The target is an EthD domain-containing protein from Candidatus Schekmanbacteria.

Target sequence: MLNIIVCYRLKPEVTNEEYEKYFKQEKYPLVMSFPSVNTFKLNRVMETLEGKGTADYVGVLEIESLASYQRDRETIEFQEFLSKWITFVEPSSINVSYVEEVRI

Starting nanobody (the binder, numbered sequentially along its chain): QVQLVESGGGSVQPGGSLRLSCVVSGYTSDDYPVGWFRQVPGKGLEWVSGIIVKEDYTYYADSVKGRFTISQDNAKNTVYLQMNSLKPEDTAMYYCAAADLSPRSPGKFKYWGKGTQVTVSS

Modelled complex:
């Protein structure tokens, strides 16, 4: 299964409640509308159990392929979503990984 | 009123370089996403690169990473796109655009320039 993992911190002035309202009302429906996206889950980091905490949220997108995801990212609609999203997050904290599940 | 004016387009051979400029006027916010888009006749708009002006945070389409660099000069209200190692596939009309971050317009690129032509031919 192919996934995109997105880690980031919120800007100091943005509350979890404010961000999660935006996610539920705007980000989730929009991201799920892109052809490459099969599922989208948002995880709130409750506590960093070991090491230095680097993220407030971890998003997980299941995608059809990297190529189809990159085509979606280059659309005006995707860039408009990014333009809104980055008003909530610290841009320097954003880490995006393309990952494949290591199956047992 | 917000206005964007592109310049710096032209004709160049493959492997050449051009620097596009986008002068932004009439805007009152200092935290504005600015983007470069391009269009080949008969194709839709393709996003190329973007910058968050206040934070100097930059991002690029995969097709231009390593070849194009977006930058800014806030004293001149100008965003630049340095295009190196140009390929025939980069031939397009290039537009700069600025996002409207008002509550009613969540991140839409509302303000657009008229474009500048880039032609890469051998």
């Amino acid at each position: 299964m192919l996934n995109i993992i997105v880690c980031y911190r919120l800007k100091p002035e943005v509350t979890n409640e404010e961000y999660e309202k935006y996610f539920k009302q705007e980000k989730y429906p929009l991201v799920m509308s892109f052809p490459s996206v099969n599922t989208f889950k948002l995880n709130r980091v409750m506590e960093t159990l070991e090491g230095k905490g680097t993220a407030d949220y971890v998003g997980v997108l299941e995608i059809e392929s990297l190529a189809s995801y990159q085509r979606d990212r280059e659309t005006i609609e995707f860039q408009e979503f990014l333009s809104k999203w980055i008003t909530f997050v610290e841009p320097s904290s954003i880490n995006v990984s393309y990952v494949e599940e290591v199956r047992i | 009123q917000v206005q964007l004016v592109e310049s710096g387009g032209g004709s160049v051979q493959p492997g050449g370089s051009l620097r596009l400029s986008c002068v932004v006027s009439g805007y009152t916010s200092d935290d504005y996403p600015v983007g470069w888009f391009r269009q080949v006749p008969g194709k839709g708009l393709e996003w190329v690169s973007g910058i968050i002006v206040k934070e100097d945070y930059t991002y690029y389409a995969d097709s231009v990473k390593g070849r194009f660099t977006i930058s800014q000069d806030n004293a001149k209200n100008t965003v630049y796109l340095q295009m190196n190692s140009l390929k025939p596939e980069d031939t397009a009309m290039y537009y700069c655009a600025a996002a409207d971050l008002s509550p009613r317009s969540p991140g839409k690129f509302k303000y657009w320039g008229k474009g500048t032509q880039v032609t890469v031919s051998s």

All complex structures here are predictions, and every effect on binding is computed from them rather than measured.

## Design 1: Ser102 and Pro106

The first mutations, p.Ser102Thr and p.Pro106Ser, both lie in the binder's CDR3. The starting nanobody has no reliable placement on the target, so neither old residue has an assignable partner. The pair gives a better predicted binder and becomes the reference, the best design so far, on which the next is built. Ser106 grazes target Glu80 and Lys84, while Thr102 makes no consistent contact. Such sparse contacts do not explain the gain, and neither mutation can be credited alone.

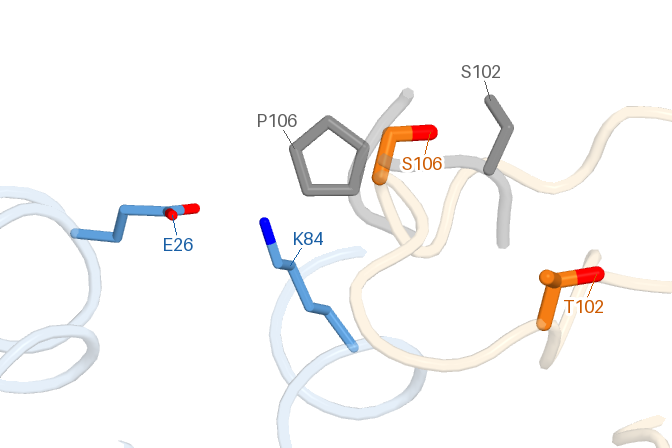
The p.Ser102Thr and p.Pro106Ser sites with target Glu26 and Lys84; old side chains are gray, new ones orange and target residues blue. Throughout, dashed lines are the polar contacts of just the one model drawn; the text follows the consensus of the predictions, so the two can differ.

## Design 2: Phe109

CDR3 Phe109 rests against target Gln79 and Glu80 and hydrogen-bonds to Glu80 through its backbone. The mutation p.Phe109Gln is predicted to be strongly deleterious, leaving no dependable docking. Glutamine could still make the backbone bond, so the loss probably lies in the ring's broad nonpolar surface.

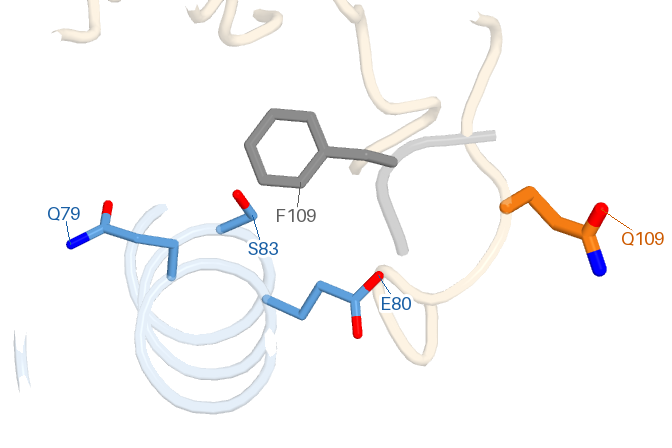
The p.Phe109Gln variant overlaid on the reference pose, with target Gln79, Glu80 and Ser83.

## Design 3: Leu101 and Lys108

Here p.Leu101Trp accompanies p.Lys108Arg in CDR3. Leu101 lies against target Thr87, and Lys108 packs and forms a salt bridge with target Glu80. The result is a poorer predicted binder whose position is uncertain. Arginine keeps the charge, making tryptophan's bulk a plausible but unproven cause.

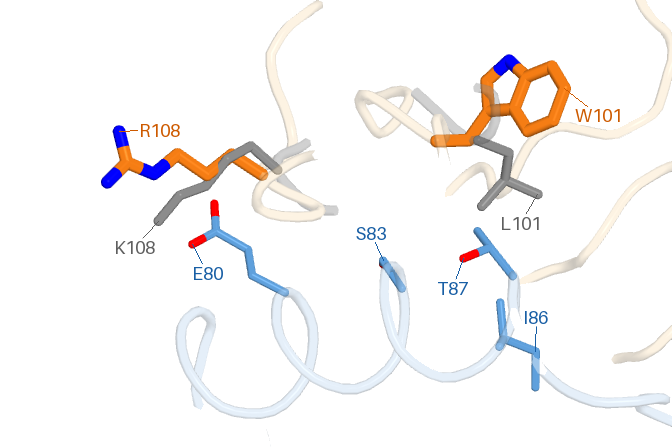
The p.Leu101Trp and p.Lys108Arg sites with target Glu80, Ser83, Ile86 and Thr87.

## Design 4: Tyr57

In CDR2, p.Tyr57Asn replaces a ring that leans on target Pro91. This is a much poorer predicted binder, with no settled pose. Aromatic rings pack well against proline, and the small, polar asparagine presumably cannot substitute.

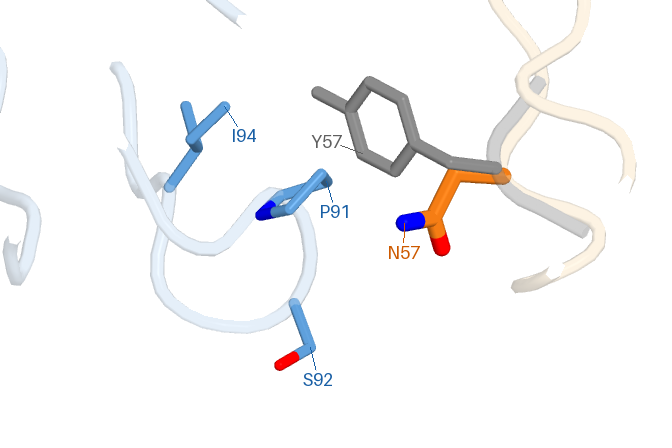
The p.Tyr57Asn variant overlaid on the reference pose, with target Pro91, Ser92 and Ile94.

## Design 5: Ser106 and Lys108

The mutations p.Ser106Leu and p.Lys108Ile alter a serine that brushes target Glu80 and Lys84 and the lysine paired with Glu80. Together they are predicted to be strongly deleterious, and the complex is no longer well defined. Two branched hydrophobic residues may suit this charged surface badly, though their effects cannot be separated.

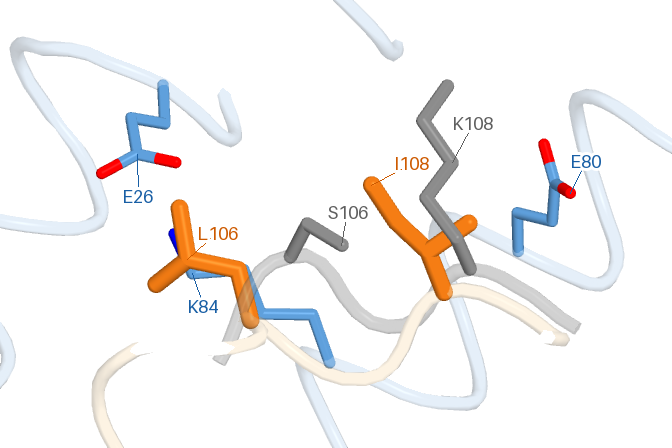
The p.Ser106Leu and p.Lys108Ile variant overlaid on the reference pose, with target Glu26, Glu80 and Lys84.

## Design 6: Gly107 and Phe109

CDR3 Gly107 skims target Glu80, Ser83 and Lys84, close to where Phe109 meets Gln79 and Glu80. Combining p.Gly107Val with p.Phe109Met yields a poorer predicted binder that cannot be placed with confidence. Valine may constrain the loop, methionine may pack less well than the ring, or both.

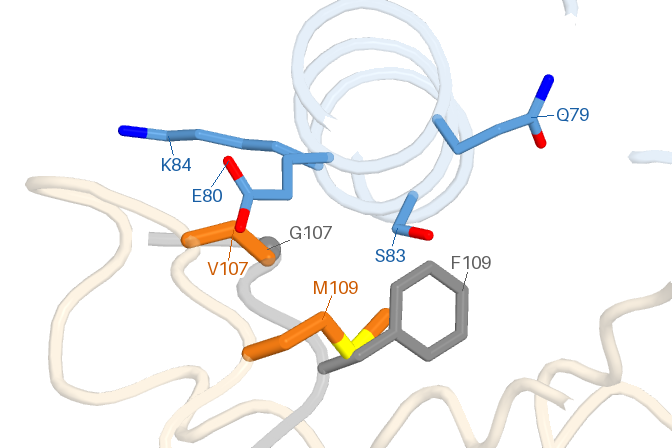
The p.Gly107Val and p.Phe109Met sites with target Gln79, Glu80, Ser83 and Lys84.

## Design 7: Pro33 and Leu101

This design pairs p.Pro33Ser, at a CDR1 residue just reaching target Ser83, with p.Leu101Ile, at the leucine against target Thr87. The combination is predicted to be strongly deleterious, with no reliable pose. Isoleucine branches nearer the backbone and serine is more flexible than proline, so either could unsettle its loop.

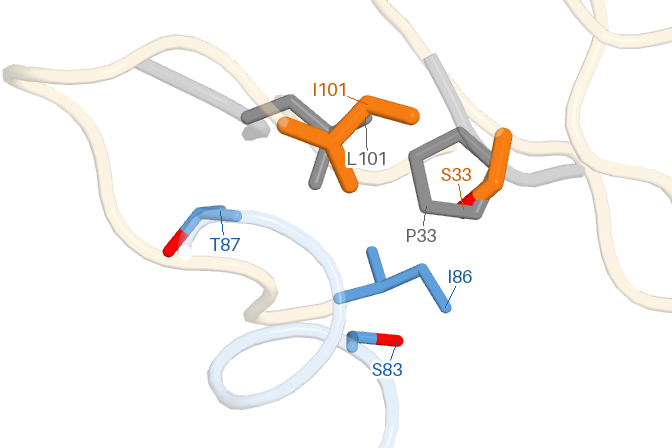
The p.Pro33Ser and p.Leu101Ile variant overlaid on the reference pose, with target Ser83, Ile86 and Thr87.

## Design 8: Pro33

Next, p.Pro33Lys alone changes the proline at the edge of target Ser83. It makes a much better predicted binder and is the new reference. Lys33 packs against Ser83 and hydrogen-bonds both to it and to the backbone of target Gln79. A long side chain with a terminal donor apparently reaches acceptors on this helix that proline cannot use.

The surroundings adjust too. Binder Trp47 now meets target Arg73, binder Tyr59 hydrogen-bonds to Gln79, and binder Leu101 trades Thr87 for Ser83. Binder Asp62 loses its backbone hydrogen bond to target Glu74.

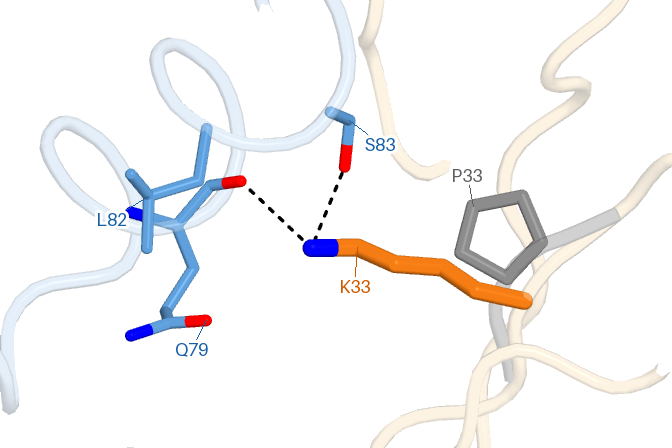
The p.Pro33Lys site with target Gln79, Leu82 and Ser83.

## Design 9: Gly107

On the Lys33 background, p.Gly107Val is tested singly, with the glycine still skimming target Glu80, Ser83 and Lys84. It is predicted to be strongly deleterious. Val107 does pack on Ser83 and Lys84, and binder Glu55 gains a salt bridge to target Lys11. However, binder Trp47 leaves Arg73 and binder Leu101 shifts from Ile86 to Thr87. The added side chain seems to nudge the nanobody out of its preferred seat.

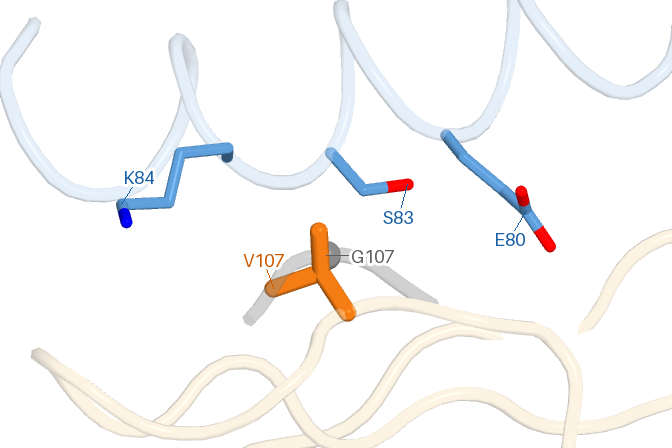
The p.Gly107Val site with target Glu80, Ser83 and Lys84.

## Design 10: Ser106

The mutation p.Ser106Pro restores the starting residue where serine makes only glancing contact with target Lys84. It is predicted to be neutral, so the reference keeps serine. Pro106 merely grazes Glu80 and Lys84, suggesting that either small residue will do in this background.

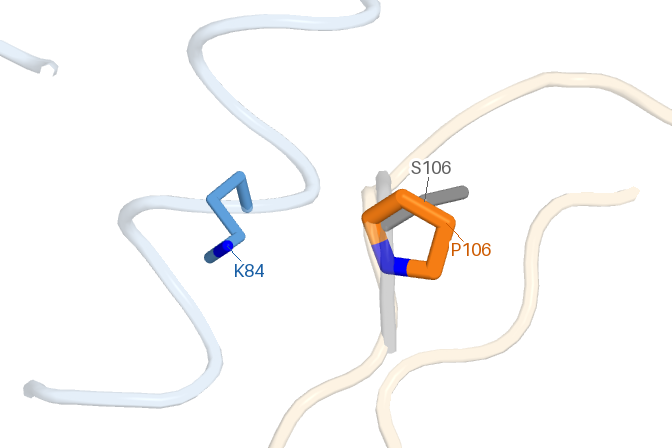
The p.Ser106Pro site with target Lys84.

## Design 11: Lys108

With p.Lys108Glu, the binder residue salt-bridged to target Glu80 reverses its charge. The change is predicted to be neutral and is not kept. Glu108 loses the bridge but still packs against Glu80. The ion pair therefore appears dispensable, as solvent-exposed ones often are.

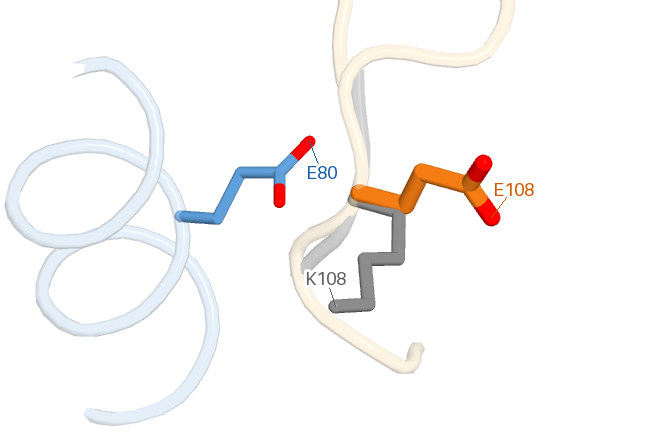
The p.Lys108Glu site with target Glu80.

## Design 12: Ile52 and Ser105

CDR2 Ile52 packs against target Ile86 and Pro91, while CDR3 Ser105 makes a backbone hydrogen bond to target Lys84. Introducing p.Ile52Val and p.Ser105Asp gives a predicted binder about equal to the reference, which stays. Val52 only brushes Ile86, and Asp105 only brushes Lys84. Compensation may come from binder Tyr57 packing on Pro91 and from binder Glu55, which leaves the like-charged target Glu90 and pairs with Lys11.

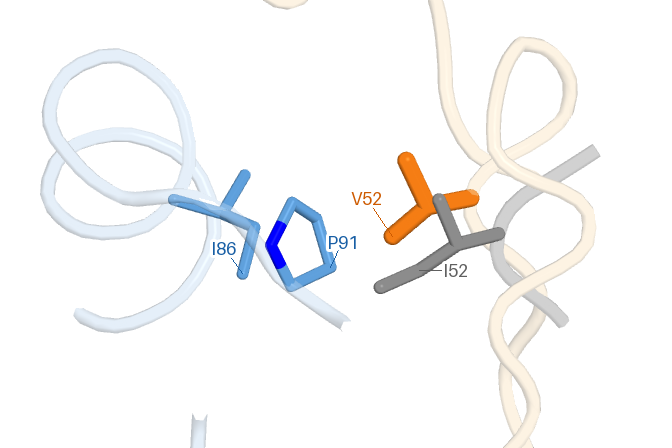
The p.Ile52Val site with target Ile86 and Pro91.

## Design 13: Ile52 and Ser105 again

Now p.Ser105Asp comes with p.Ile52His, again affecting the bond to target Lys84 and the packing on Ile86 and Pro91. This is a much poorer predicted binder, without a trustworthy pose. Since Asp105 is tolerated alongside valine, histidine is the likely cause, its polar ring being ill matched to this hydrophobic patch.

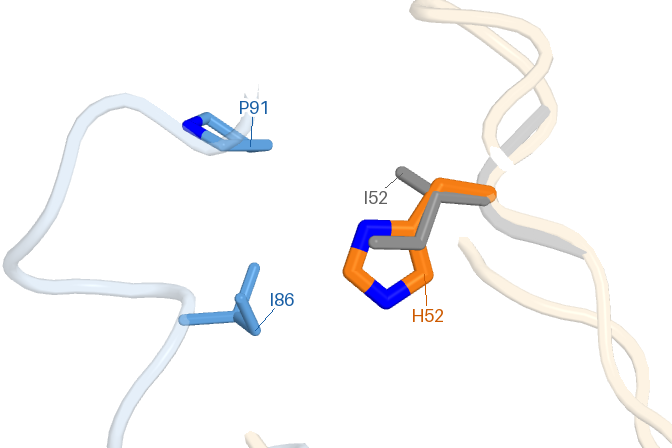
The p.Ile52His variant overlaid on the reference pose, with target Ile86 and Pro91.

## Design 14: Gly107

The mutation p.Gly107Lys puts a long, charged side chain where glycine skims target Glu80, Ser83 and Lys84. The effect is predicted to be strongly deleterious. Lys107 packs on Ser83, Lys84 and Thr87 and makes a backbone hydrogen bond to Ser83. Yet binder Ser105 loses its bond to Lys84, and binder Trp47 again leaves Arg73. Two very different side chains both add local contacts and fare badly, which suggests that this position needs glycine's small size or backbone freedom.

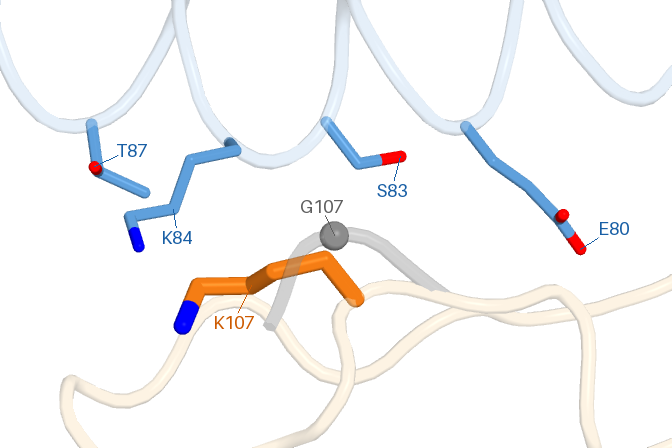
The p.Gly107Lys site with target Glu80, Ser83, Lys84 and Thr87.

## Design 15: Leu101 and Thr102

In the reference, binder Leu101 sits against target Ser83 and Ile86, and Thr102 just reaches target Thr87. Together, p.Leu101Glu and p.Thr102Arg make a much poorer predicted binder with an unresolved placement. A carboxylate beside Ile86 would probably be costly to bury, although the arginine may also contribute.

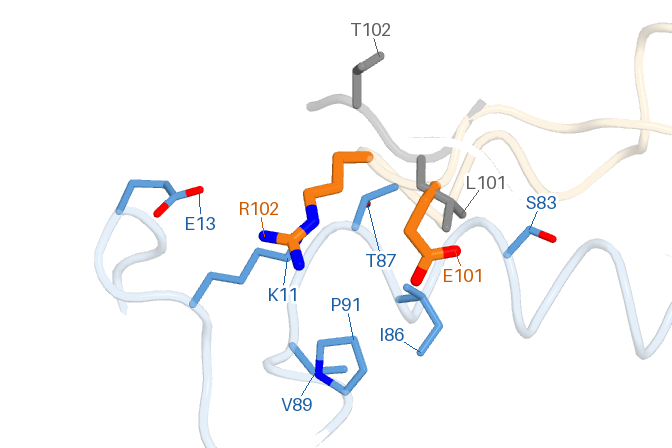
The p.Leu101Glu and p.Thr102Arg variant overlaid on the reference pose, with nearby target residues including Ser83, Ile86 and Thr87.

## Design 16: Leu101 and Ser106

Two tyrosines enter CDR3 through p.Leu101Tyr and p.Ser106Tyr, replacing the leucine on target Ser83 and Ile86 and the serine near Lys84. They are predicted to be strongly deleterious, and no convincing pose remains. Either ring could crowd the loop against the helix.

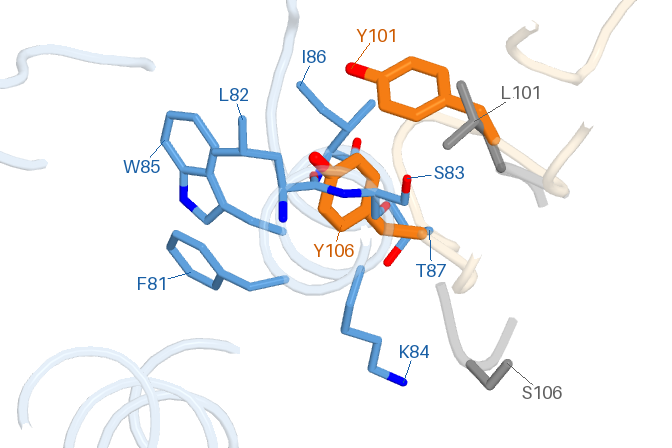
The p.Leu101Tyr and p.Ser106Tyr variant overlaid on the reference pose, with the target stretch from Phe81 to Thr87.

## Design 17: Ile52 and Tyr59

In CDR2, p.Ile52Leu changes the residue packed on target Ile86 and Pro91, and p.Tyr59Thr changes the one hydrogen-bonded to target Gln79. The pair is predicted to be beneficial and becomes the reference. Leu52 keeps both hydrophobic contacts, while Thr59 has no stable partner. Binder Lys33 now bonds to Gln79 itself instead of its backbone, and retains its bond to Ser83 without the packing. Binder Glu55 no longer lies near target Glu90. Leucine may fit better, or removing tyrosine may free Gln79 for Lys33, but the two mutations are not tested apart.

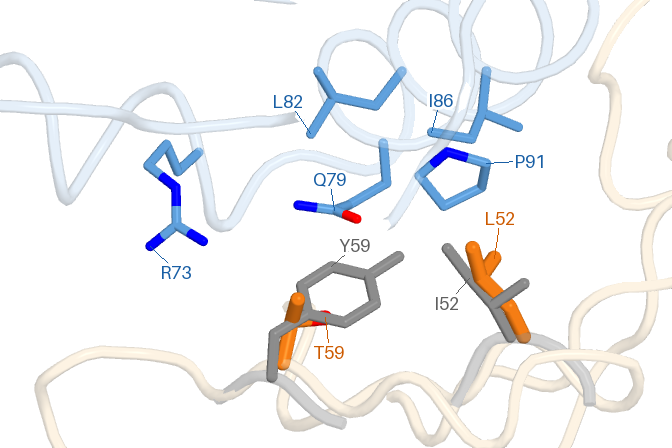
The p.Ile52Leu and p.Tyr59Thr sites with target Arg73, Gln79, Leu82, Ile86 and Pro91.

## What the predictions favor

Design 17 is the best overall, carrying p.Pro33Lys, p.Ile52Leu, p.Tyr59Thr, p.Ser102Thr and p.Pro106Ser. It is a much better predicted binder than the start, with a confidently modelled interface.

Final sequence: QVQLVESGGGSVQPGGSLRLSCVVSGYTSDDYKVGWFRQVPGKGLEWVSGILVKEDYTTYADSVKGRFTISQDNAKNTVYLQMNSLKPEDTAMYYCAAADLTPRSSGKFKYWGKGTQVTVSS

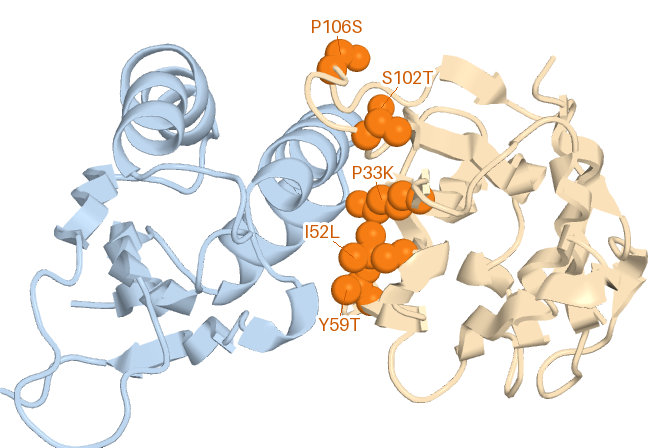
The final complex, with the target pale blue, the binder pale orange and side chains that differ from the start as orange spheres.

The predictions favor a binder that covers the target's helical surface from Gln70 to Pro91. At binder position 33 they favor a long hydrogen-bond donor, lysine, reaching target Gln79 and Ser83. Position 52 suits an aliphatic side chain against Ile86 and Pro91, and position 109 a phenylalanine ring against Gln79 and Glu80. Leu101, on Ser83 and Ile86, looks worth keeping, although every replacement came with a second mutation. So does Tyr57, though its contact with Pro91 comes and goes.

The binder's framework also contributes, untested by mutation. Phe37 and Trp112 pack on target Ile76, while Trp47 lies along Arg73, Glu74 and Gln79 and pairs its backbone with that of Glu74.

The models tolerate either charge at binder position 108 and serine or proline at 106. They disfavor valine or lysine in place of Gly107, polar replacements for the packing residues at 52, 57 and 109, and probably bulky or charged residues at 101. Extra contacts are not enough when the side chain making them disturbs the rest of the modelled interface.